# Antibody variants against a DUF4390 domain-containing protein

The target is a DUF4390 domain-containing protein from Cyanophyceae.

Target sequence: MLNVKFADFFPKLPQTFKQSLVTAIAGLSFLAIAYPASAERREVDIRLLANRDEGFTVMMRKAEILARSAAQRTFDREVLVSNVSVKVTAQNPDLDKAAIILQLRVSRRDWASRPDPKIWATYFPMAKRLIGM

Starting antibody Fv, numbered sequentially along each chain: VH: QVQLQQSGPRLVRPSQTLSLTCAISGDSITSGHYYWSWIRQSPSRGLEWLGRTFSFLYPINKYAVSVESRITVNPDTSRNQFTLQLNSVTPEDTALYYCAREKLPPDTSVYIDYWGQGTLVTVSS VL: QSALTQPASVSGSPGQSITISCTGTSSNIGSSDSVHWYQQHPDKAPKVLLYEVNKRPSGVSSRFSGSKSGNTASLTISGLQAEDQADYHCQSLDSSYRRVFGGGTKLTVL

Here is the predicted structure of the unmutated complex.
């Protein structure tokens, strides 16, 4: 059983704000001031509870599965998102400790060509010691 | 924005059970990012952490040694609140009681990032 | 008695720097950077001022700084202002991850 909740998959959006100023300028269109189409970066933050019966290797595999699913869902649901950053934090609630176990940062283009977290993710094996496993 | 609203009686007689409730708005008691705790304050002992609950998947509780035989902290996920029950109170349990939210950022340690308004509870005959 | 020792009171004049100490043991302050400071004005709940020895939450002035050496943590307030008059509480974790507080320090701004 995965130690996460579906609510943790809903990313918080940084507000990227396009502003267009309409000024009366001789012949100059607002294309010269146009803010580039949003290359929105979505951040997803997932908590995964340590399970002492399953060990760290199993927890890392769960983190990979969760990160893959979060990246794919984000790109599928939010067409303007060009980059996703998924951070999986392992937590030992008995010791009140938490550490990043895996971070997946990838562009839409790179993910579309190779949707594999093993290629794009950074793994943090030191988390095993930091959360007391 | 999170808000913690405390309720409960302000006068409790010795040997009875002190019962306080903390209602959470703007956040969920089942959040994996937070622990929910009770702390009390008295002139003679200062601030005293009593215990906390963590209810992400199921309740995981921890209590201060000084009260662990008498305390229960109960999360109520349906009402988005948590309660303090302290049994067999004496006048030494007279204090200002706070509920609080504790934050556990990754790669750091837990700290209290939000406190309720406080409820003064007097234990006397 | 409190698990962590703080002076009962300190005082200073506007513009001065003051330091409040918090002394524990090798099993709490000495074993980790789990040291936090809370500011409490009269009739108000405490608020976090610093966490993890020296980290400031958003909105906390850079006049507040923290350090730790051995079993003693320190809160330093530079450029003292009248609004800094308050009680200051240190907190750490013991070896069983229970939260322990100091006795508190009343800061008076003269």

Nothing here rests on a binding experiment, as every structure and every effect is a computed prediction.

1. What happens if light R99->M replaces an arginine in CDR-L3 with methionine? The variant ranks lower than the starting design, which remains the baseline. Light R99 forms a salt bridge with target D96, and with methionine the antibody cannot be placed on the target with confidence. Methionine is long and flexible but uncharged, so the missing positive charge is the likely cause.

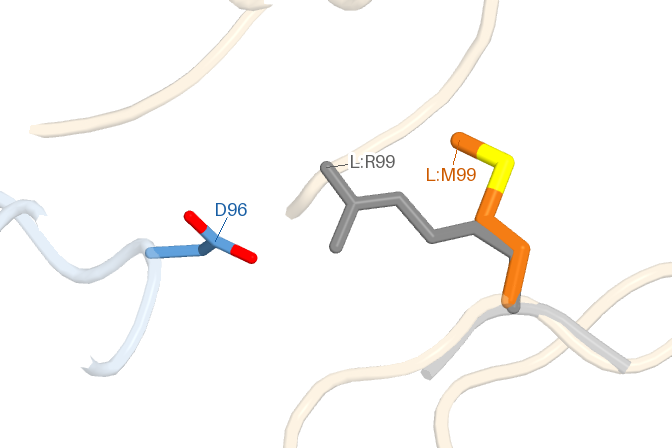
Light R99->M laid onto the baseline pose near target D96, with the old side chain in gray, the new one in orange and the target residue in blue. These views use one predicted model apiece and draw its polar contacts as dashes; only those that persist from model to model count as bonds in the text.

2. How does an aromatic ring fare at the same position, with light R99->Y? This mutation is predicted to be deleterious. The salt bridge to target D96 is no longer possible, and no reliable pose emerges. Tyrosine can donate a hydrogen bond, but the two replacements together suggest that neither bulk nor a neutral donor makes up for arginine's charge.

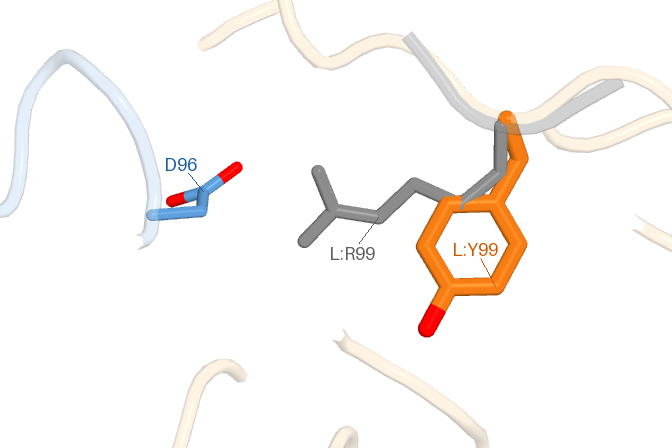
Light R99->Y laid onto the baseline pose, with target D96.

3. What does heavy V110->S, a small polar substitution in CDR-H3, do? It is predicted to stabilize the complex and becomes part of the baseline. Valine only grazes target D96, whereas serine hydrogen-bonds to it through both backbone and side chain. A hydroxyl plausibly suits this carboxylate better than a methyl group does. Other contacts shift too: heavy Y35 leaves target Q91 and D96 for P93, the backbone of heavy G32 bonds to target Q91, and heavy Y58 meets target L49.

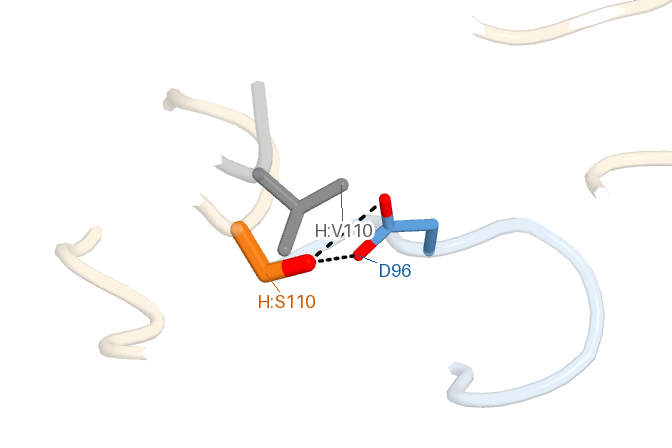
Heavy V110->S beside target D96.

4. How does CDR-H3 respond to heavy L104->Y? The variant ranks far lower than the baseline. Leucine rests against target Q91 and A98 while its backbone hydrogen-bonds to target R47. With tyrosine, the prediction settles on no trustworthy arrangement. One reasonable inference is that a large, rigid ring does not fit where the loop lies so close to the target's strands.

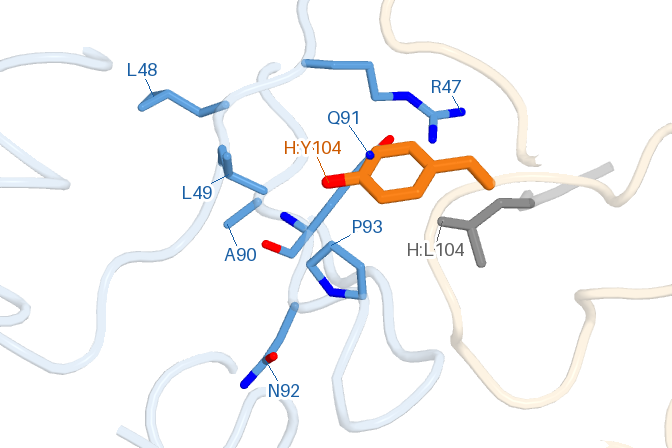
Heavy L104->Y laid onto the baseline pose, among target R47 to L49 and A90 to P93.

5. What comes of trading one ring for another in CDR-H2, with heavy F54->H? The mutation is predicted to destabilize the complex severely. Phenylalanine lies against target L49 and P93, and the histidine variant has no dependable pose. Both target side chains are nonpolar, so the smaller, more polar imidazole probably covers them poorly and is harder to bury.

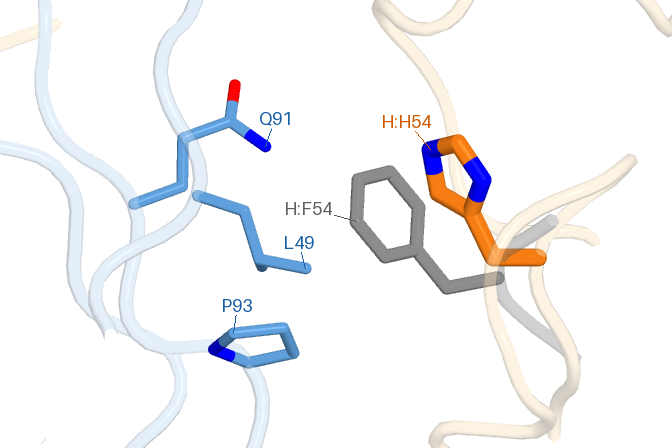
Heavy F54->H laid onto the baseline pose, with target L49, Q91 and P93.

6. Does a positive charge in CDR-H2, from heavy I60->K, help or hurt? It is predicted to be strongly deleterious. Isoleucine touches the same nonpolar pair, target L49 and P93, and lysine leaves the antibody's placement uncertain. The likely difficulty is that a branched hydrocarbon gives way to a flexible chain whose charged tip needs water or an acidic partner.

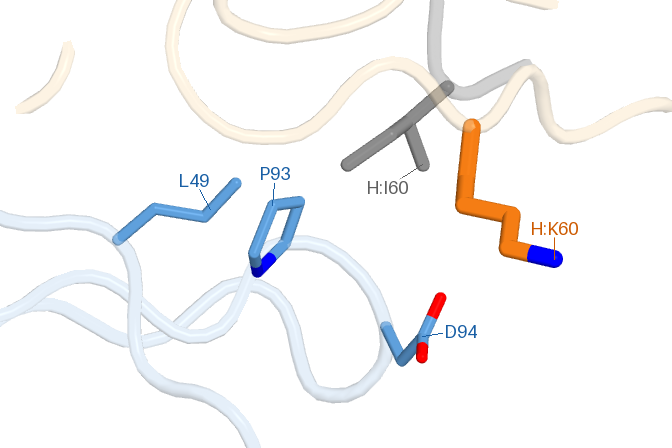
Heavy I60->K laid onto the baseline pose, with target L49, P93 and D94.

7. Where does light L93->N, which puts an amide in CDR-L3, rank? It ranks lower, so leucine stays. Leucine leans on target D96, and asparagine hydrogen-bonds to it instead. Heavy Y35 also gains a hydrogen bond to that aspartate and light Y97 moves against it, while heavy K62 loses its packing with target D94. These contacts do not readily explain the drop, and they show that extra hydrogen bonds need not improve a design.

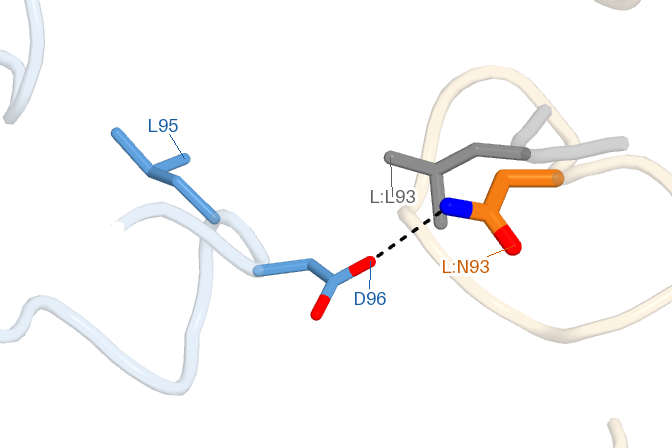
Light L93->N beside target L95 and D96.

8. What is the effect of an acidic side chain in CDR-H1, through heavy H33->E? A large destabilization of the complex is predicted. Histidine sits against target D45 and R47 and hydrogen-bonds to the arginine, whereas glutamate yields no convincing binding mode. Glutamate could in principle pair with target R47, but repulsion from target D45 and the loss of the ring's flat surface may outweigh that attraction.

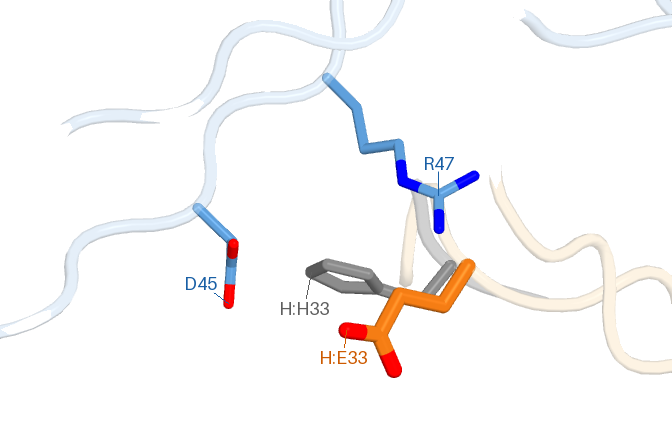
Heavy H33->E beside target D45 and R47.

9. And what does glutamate do in CDR-H3, as heavy P106->E? This variant ranks lower than the baseline. Proline nestles against T89 and I100 on the target's strands, and once it is replaced the modelled pose becomes unreliable. A carboxylate is probably a poor match for this mostly nonpolar spot, and the loop may also miss the rigidity that proline supplies.

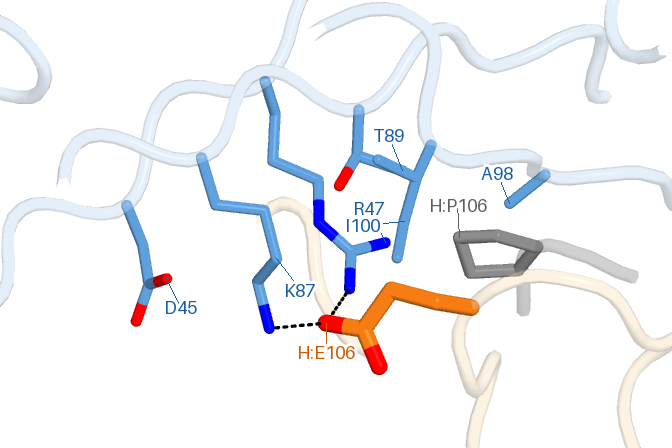
Heavy P106->E with target D45, R47, K87, T89, A98 and I100.

10. What follows when heavy Y58->F removes a hydroxyl from CDR-H2? The mutation is predicted to be neutral, and the baseline keeps tyrosine. Either ring contacts target L49, which suggests that the hydroxyl contributes little. Heavy T108 gains a backbone hydrogen bond with target A98 and heavy S109 settles against target D96, without any clear effect on the ranking.

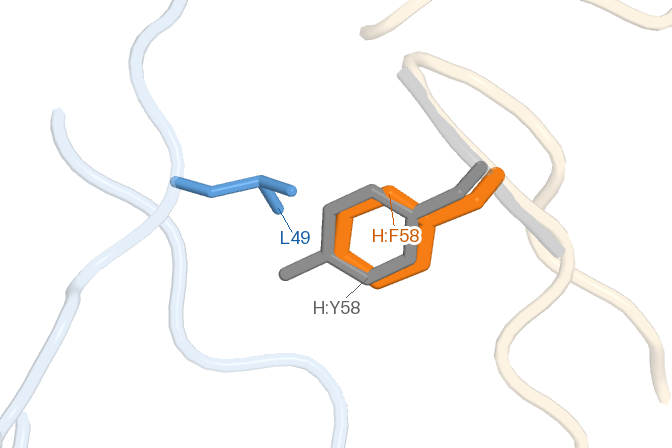
Heavy Y58->F beside target L49.

11. How does heavy R52->I, a change from charged to nonpolar in CDR-H2, turn out? It ranks far lower. In the baseline, arginine hydrogen-bonds to the backbone of target P93, and with isoleucine no well-defined complex is predicted. The shorter side chain has no hydrogen-bond donor, so it probably cannot anchor the loop in the same way. It also removes a positive charge from the vicinity of target D94 and D96.

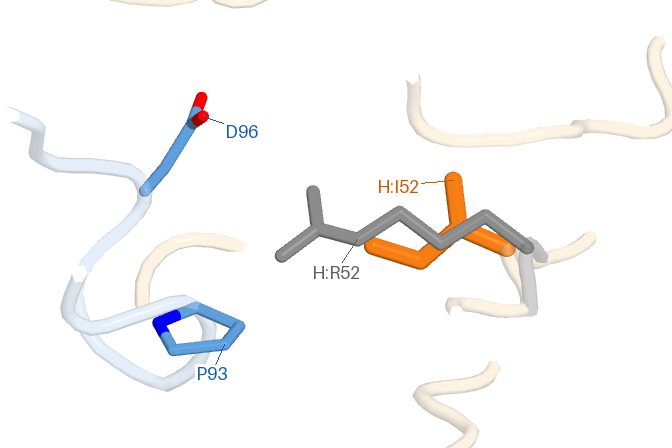
Heavy R52->I laid onto the baseline pose, with target P93 and D96.

12. What about heavy I60->V, which shortens a CDR-H2 side chain by one carbon? The mutation is predicted to destabilize the complex. Isoleucine spans target L49 and P93, while the valine variant cannot be positioned reliably. Valine costs less than lysine does here, which suggests that nonpolar character matters but that the side chain also needs enough reach.

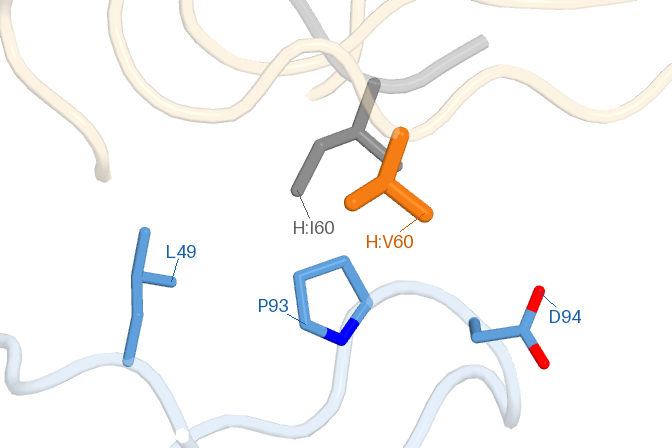
Heavy I60->V with target L49, P93 and D94.

13. How does the design fare when heavy D107->Y swaps an acid for an aromatic residue in CDR-H3? The variant ranks higher and becomes the baseline. Both residues make a backbone-to-backbone hydrogen bond with target A98, bond to the backbone of target I100 and lie against that isoleucine. Tyrosine also covers target A99 and reaches L130 in a target helix. Its ring probably suits this nonpolar surface better than a carboxylate, and the gain comes even though light L93 loses contact with target D96.

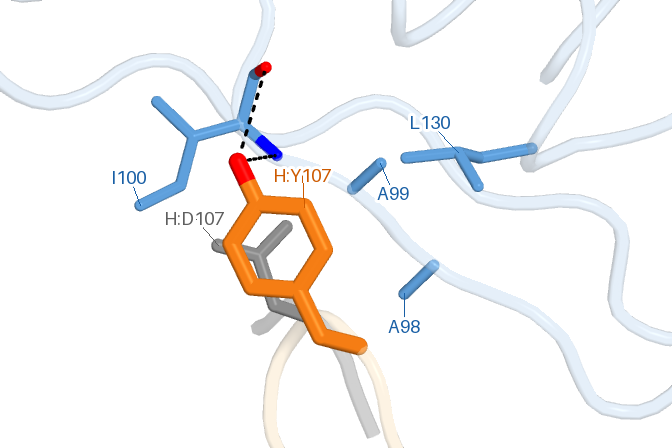
Heavy D107->Y with target A98, A99, I100 and L130.

14. What does a tyrosine do two positions along, with heavy S109->Y? It is predicted to be deleterious and is not kept. Serine hardly reaches target D96, whereas tyrosine presses against both D96 and K97, and heavy R52 gains a salt bridge to target D96. The added contacts do not account for the result, although crowding two charged residues with a bulky ring might restrict their access to water.

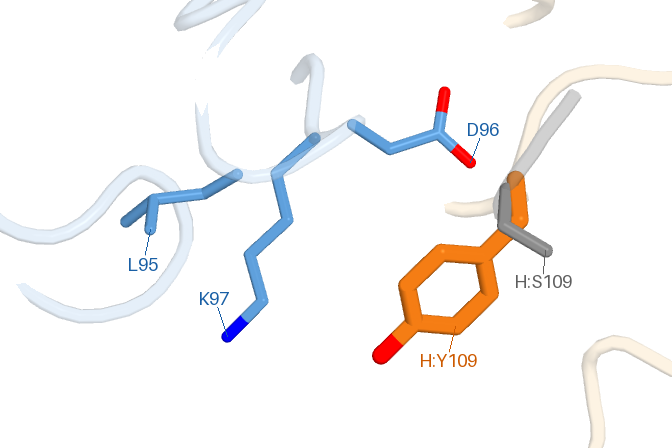
Heavy S109->Y beside target L95, D96 and K97.

15. What happens when heavy L104->Q places an amide in CDR-H3? The mutation is predicted to be highly beneficial and joins the baseline. Glutamine keeps the backbone hydrogen bond to target R47 and the contact with target A98, exchanges packing against target Q91 for K97, and adds a hydrogen bond to the backbone of target D96. That aspartate also gains a salt bridge with heavy R52 and renewed contact with light L93. Given the result with tyrosine here, the site appears to favor a slim, flexible side chain with a polar tip.

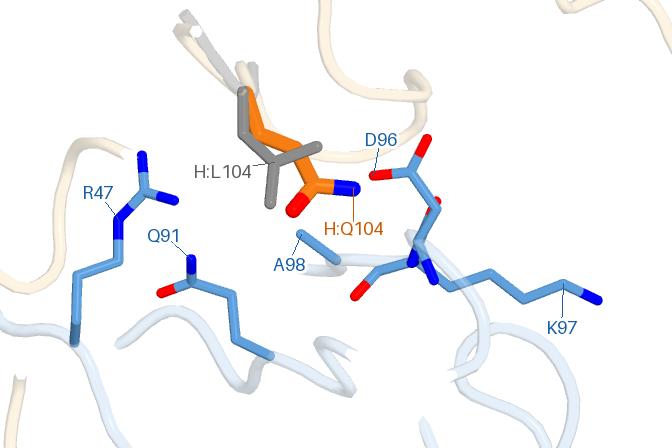
Heavy L104->Q with target R47, Q91, D96, K97 and A98.

16. Where does the design stand after heavy S109->T adds a methyl group in CDR-H3? It ranks about level with the baseline, so serine is retained. Threonine rests against target D96, which serine only brushes. Taken with the tyrosine variant, this suggests that the position accepts small polar residues and gains little from closer contact.

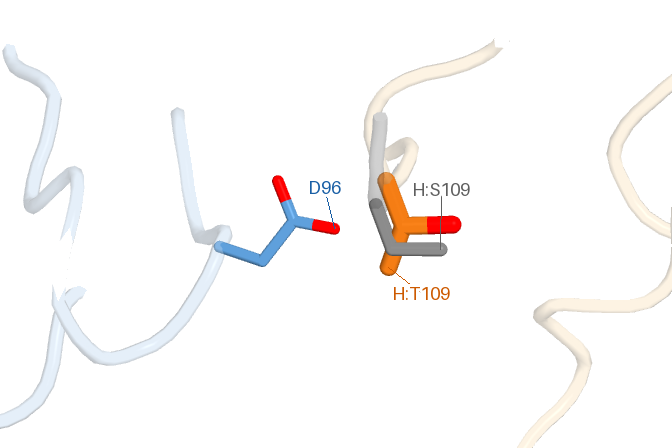
Heavy S109->T beside target D96.

17. What results from heavy F56->V, which replaces a CDR-H2 ring with a small branched side chain? The predicted effect is neutral, and phenylalanine stays. Its ring lies against target R47, while valine makes no consistent contact with the target. Heavy G32 also loses its hydrogen bond to target Q91, and heavy L57 and Y58 part from target L49. These contacts seem dispensable in this baseline, perhaps because the rest of the interface holds the pose.

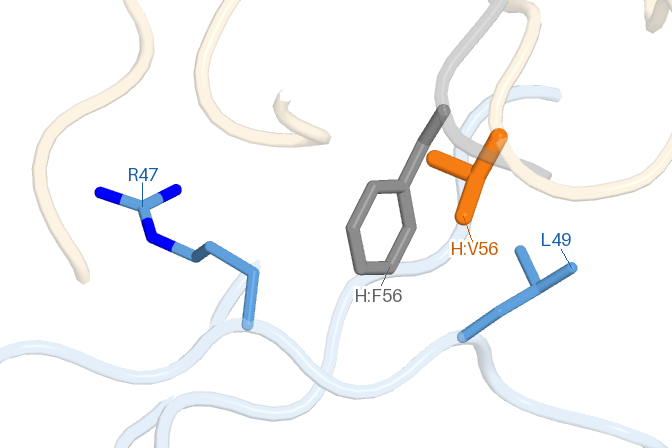
Heavy F56->V with target R47 and L49.

The best design overall carries heavy V110->S, D107->Y and L104->Q, all in CDR-H3. It ranks far higher than the starting design, and its interface is predicted with confidence.

Final sequence: VH: QVQLQQSGPRLVRPSQTLSLTCAISGDSITSGHYYWSWIRQSPSRGLEWLGRTFSFLYPINKYAVSVESRITVNPDTSRNQFTLQLNSVTPEDTALYYCAREKQPPYTSSYIDYWGQGTLVTVSS VL: QSALTQPASVSGSPGQSITISCTGTSSNIGSSDSVHWYQQHPDKAPKVLLYEVNKRPSGVSSRFSGSKSGNTASLTISGLQAEDQADYHCQSLDSSYRRVFGGGTKLTVL

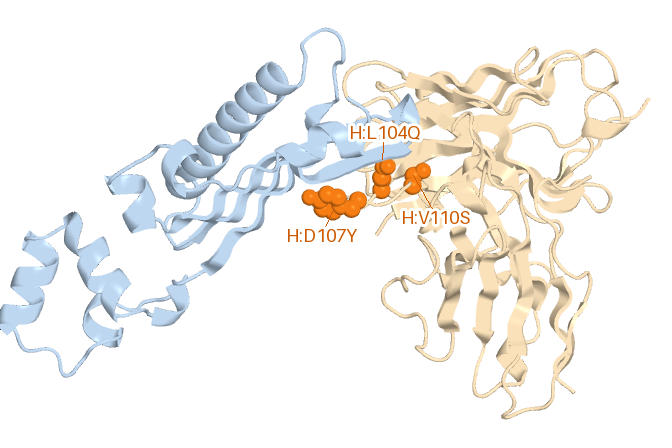
The whole final complex, with the target in pale blue, the antibody in pale orange and the side chains that differ from the start as orange spheres.

Against this target, the predictions favor a CDR-H3 that follows the strand from target D96 to I100 and matches its chemistry along the way. That means glutamine at heavy 104 to bond to the target backbone, and a small hydroxyl side chain at heavy 110 for target D96. At the nonpolar end, it means proline at heavy 106 against target T89 and I100, and tyrosine at heavy 107 over target A99, I100 and L130.

Around that loop, the predictions favor arginines at light 99 and heavy 52, both paired with target D96, with the latter also bonding to the backbone of target P93. The patch around target L49 and P93 is best served by sizeable nonpolar residues, phenylalanine at heavy 54 and isoleucine at heavy 60, while histidine at heavy 33 suits target D45 and R47. There is more freedom at heavy 56, 58 and 109, which accept valine, phenylalanine and threonine respectively.

The changes predicted to be harmful are removing either arginine, placing an acid at heavy 33 or 106, making heavy 54 or light 93 more polar, charging or shortening heavy 60, and putting a bulky ring at heavy 104 or 109. Added contacts alone do not raise the ranking, and the predicted gains come where a side chain's size and polarity appear to match the surface it faces.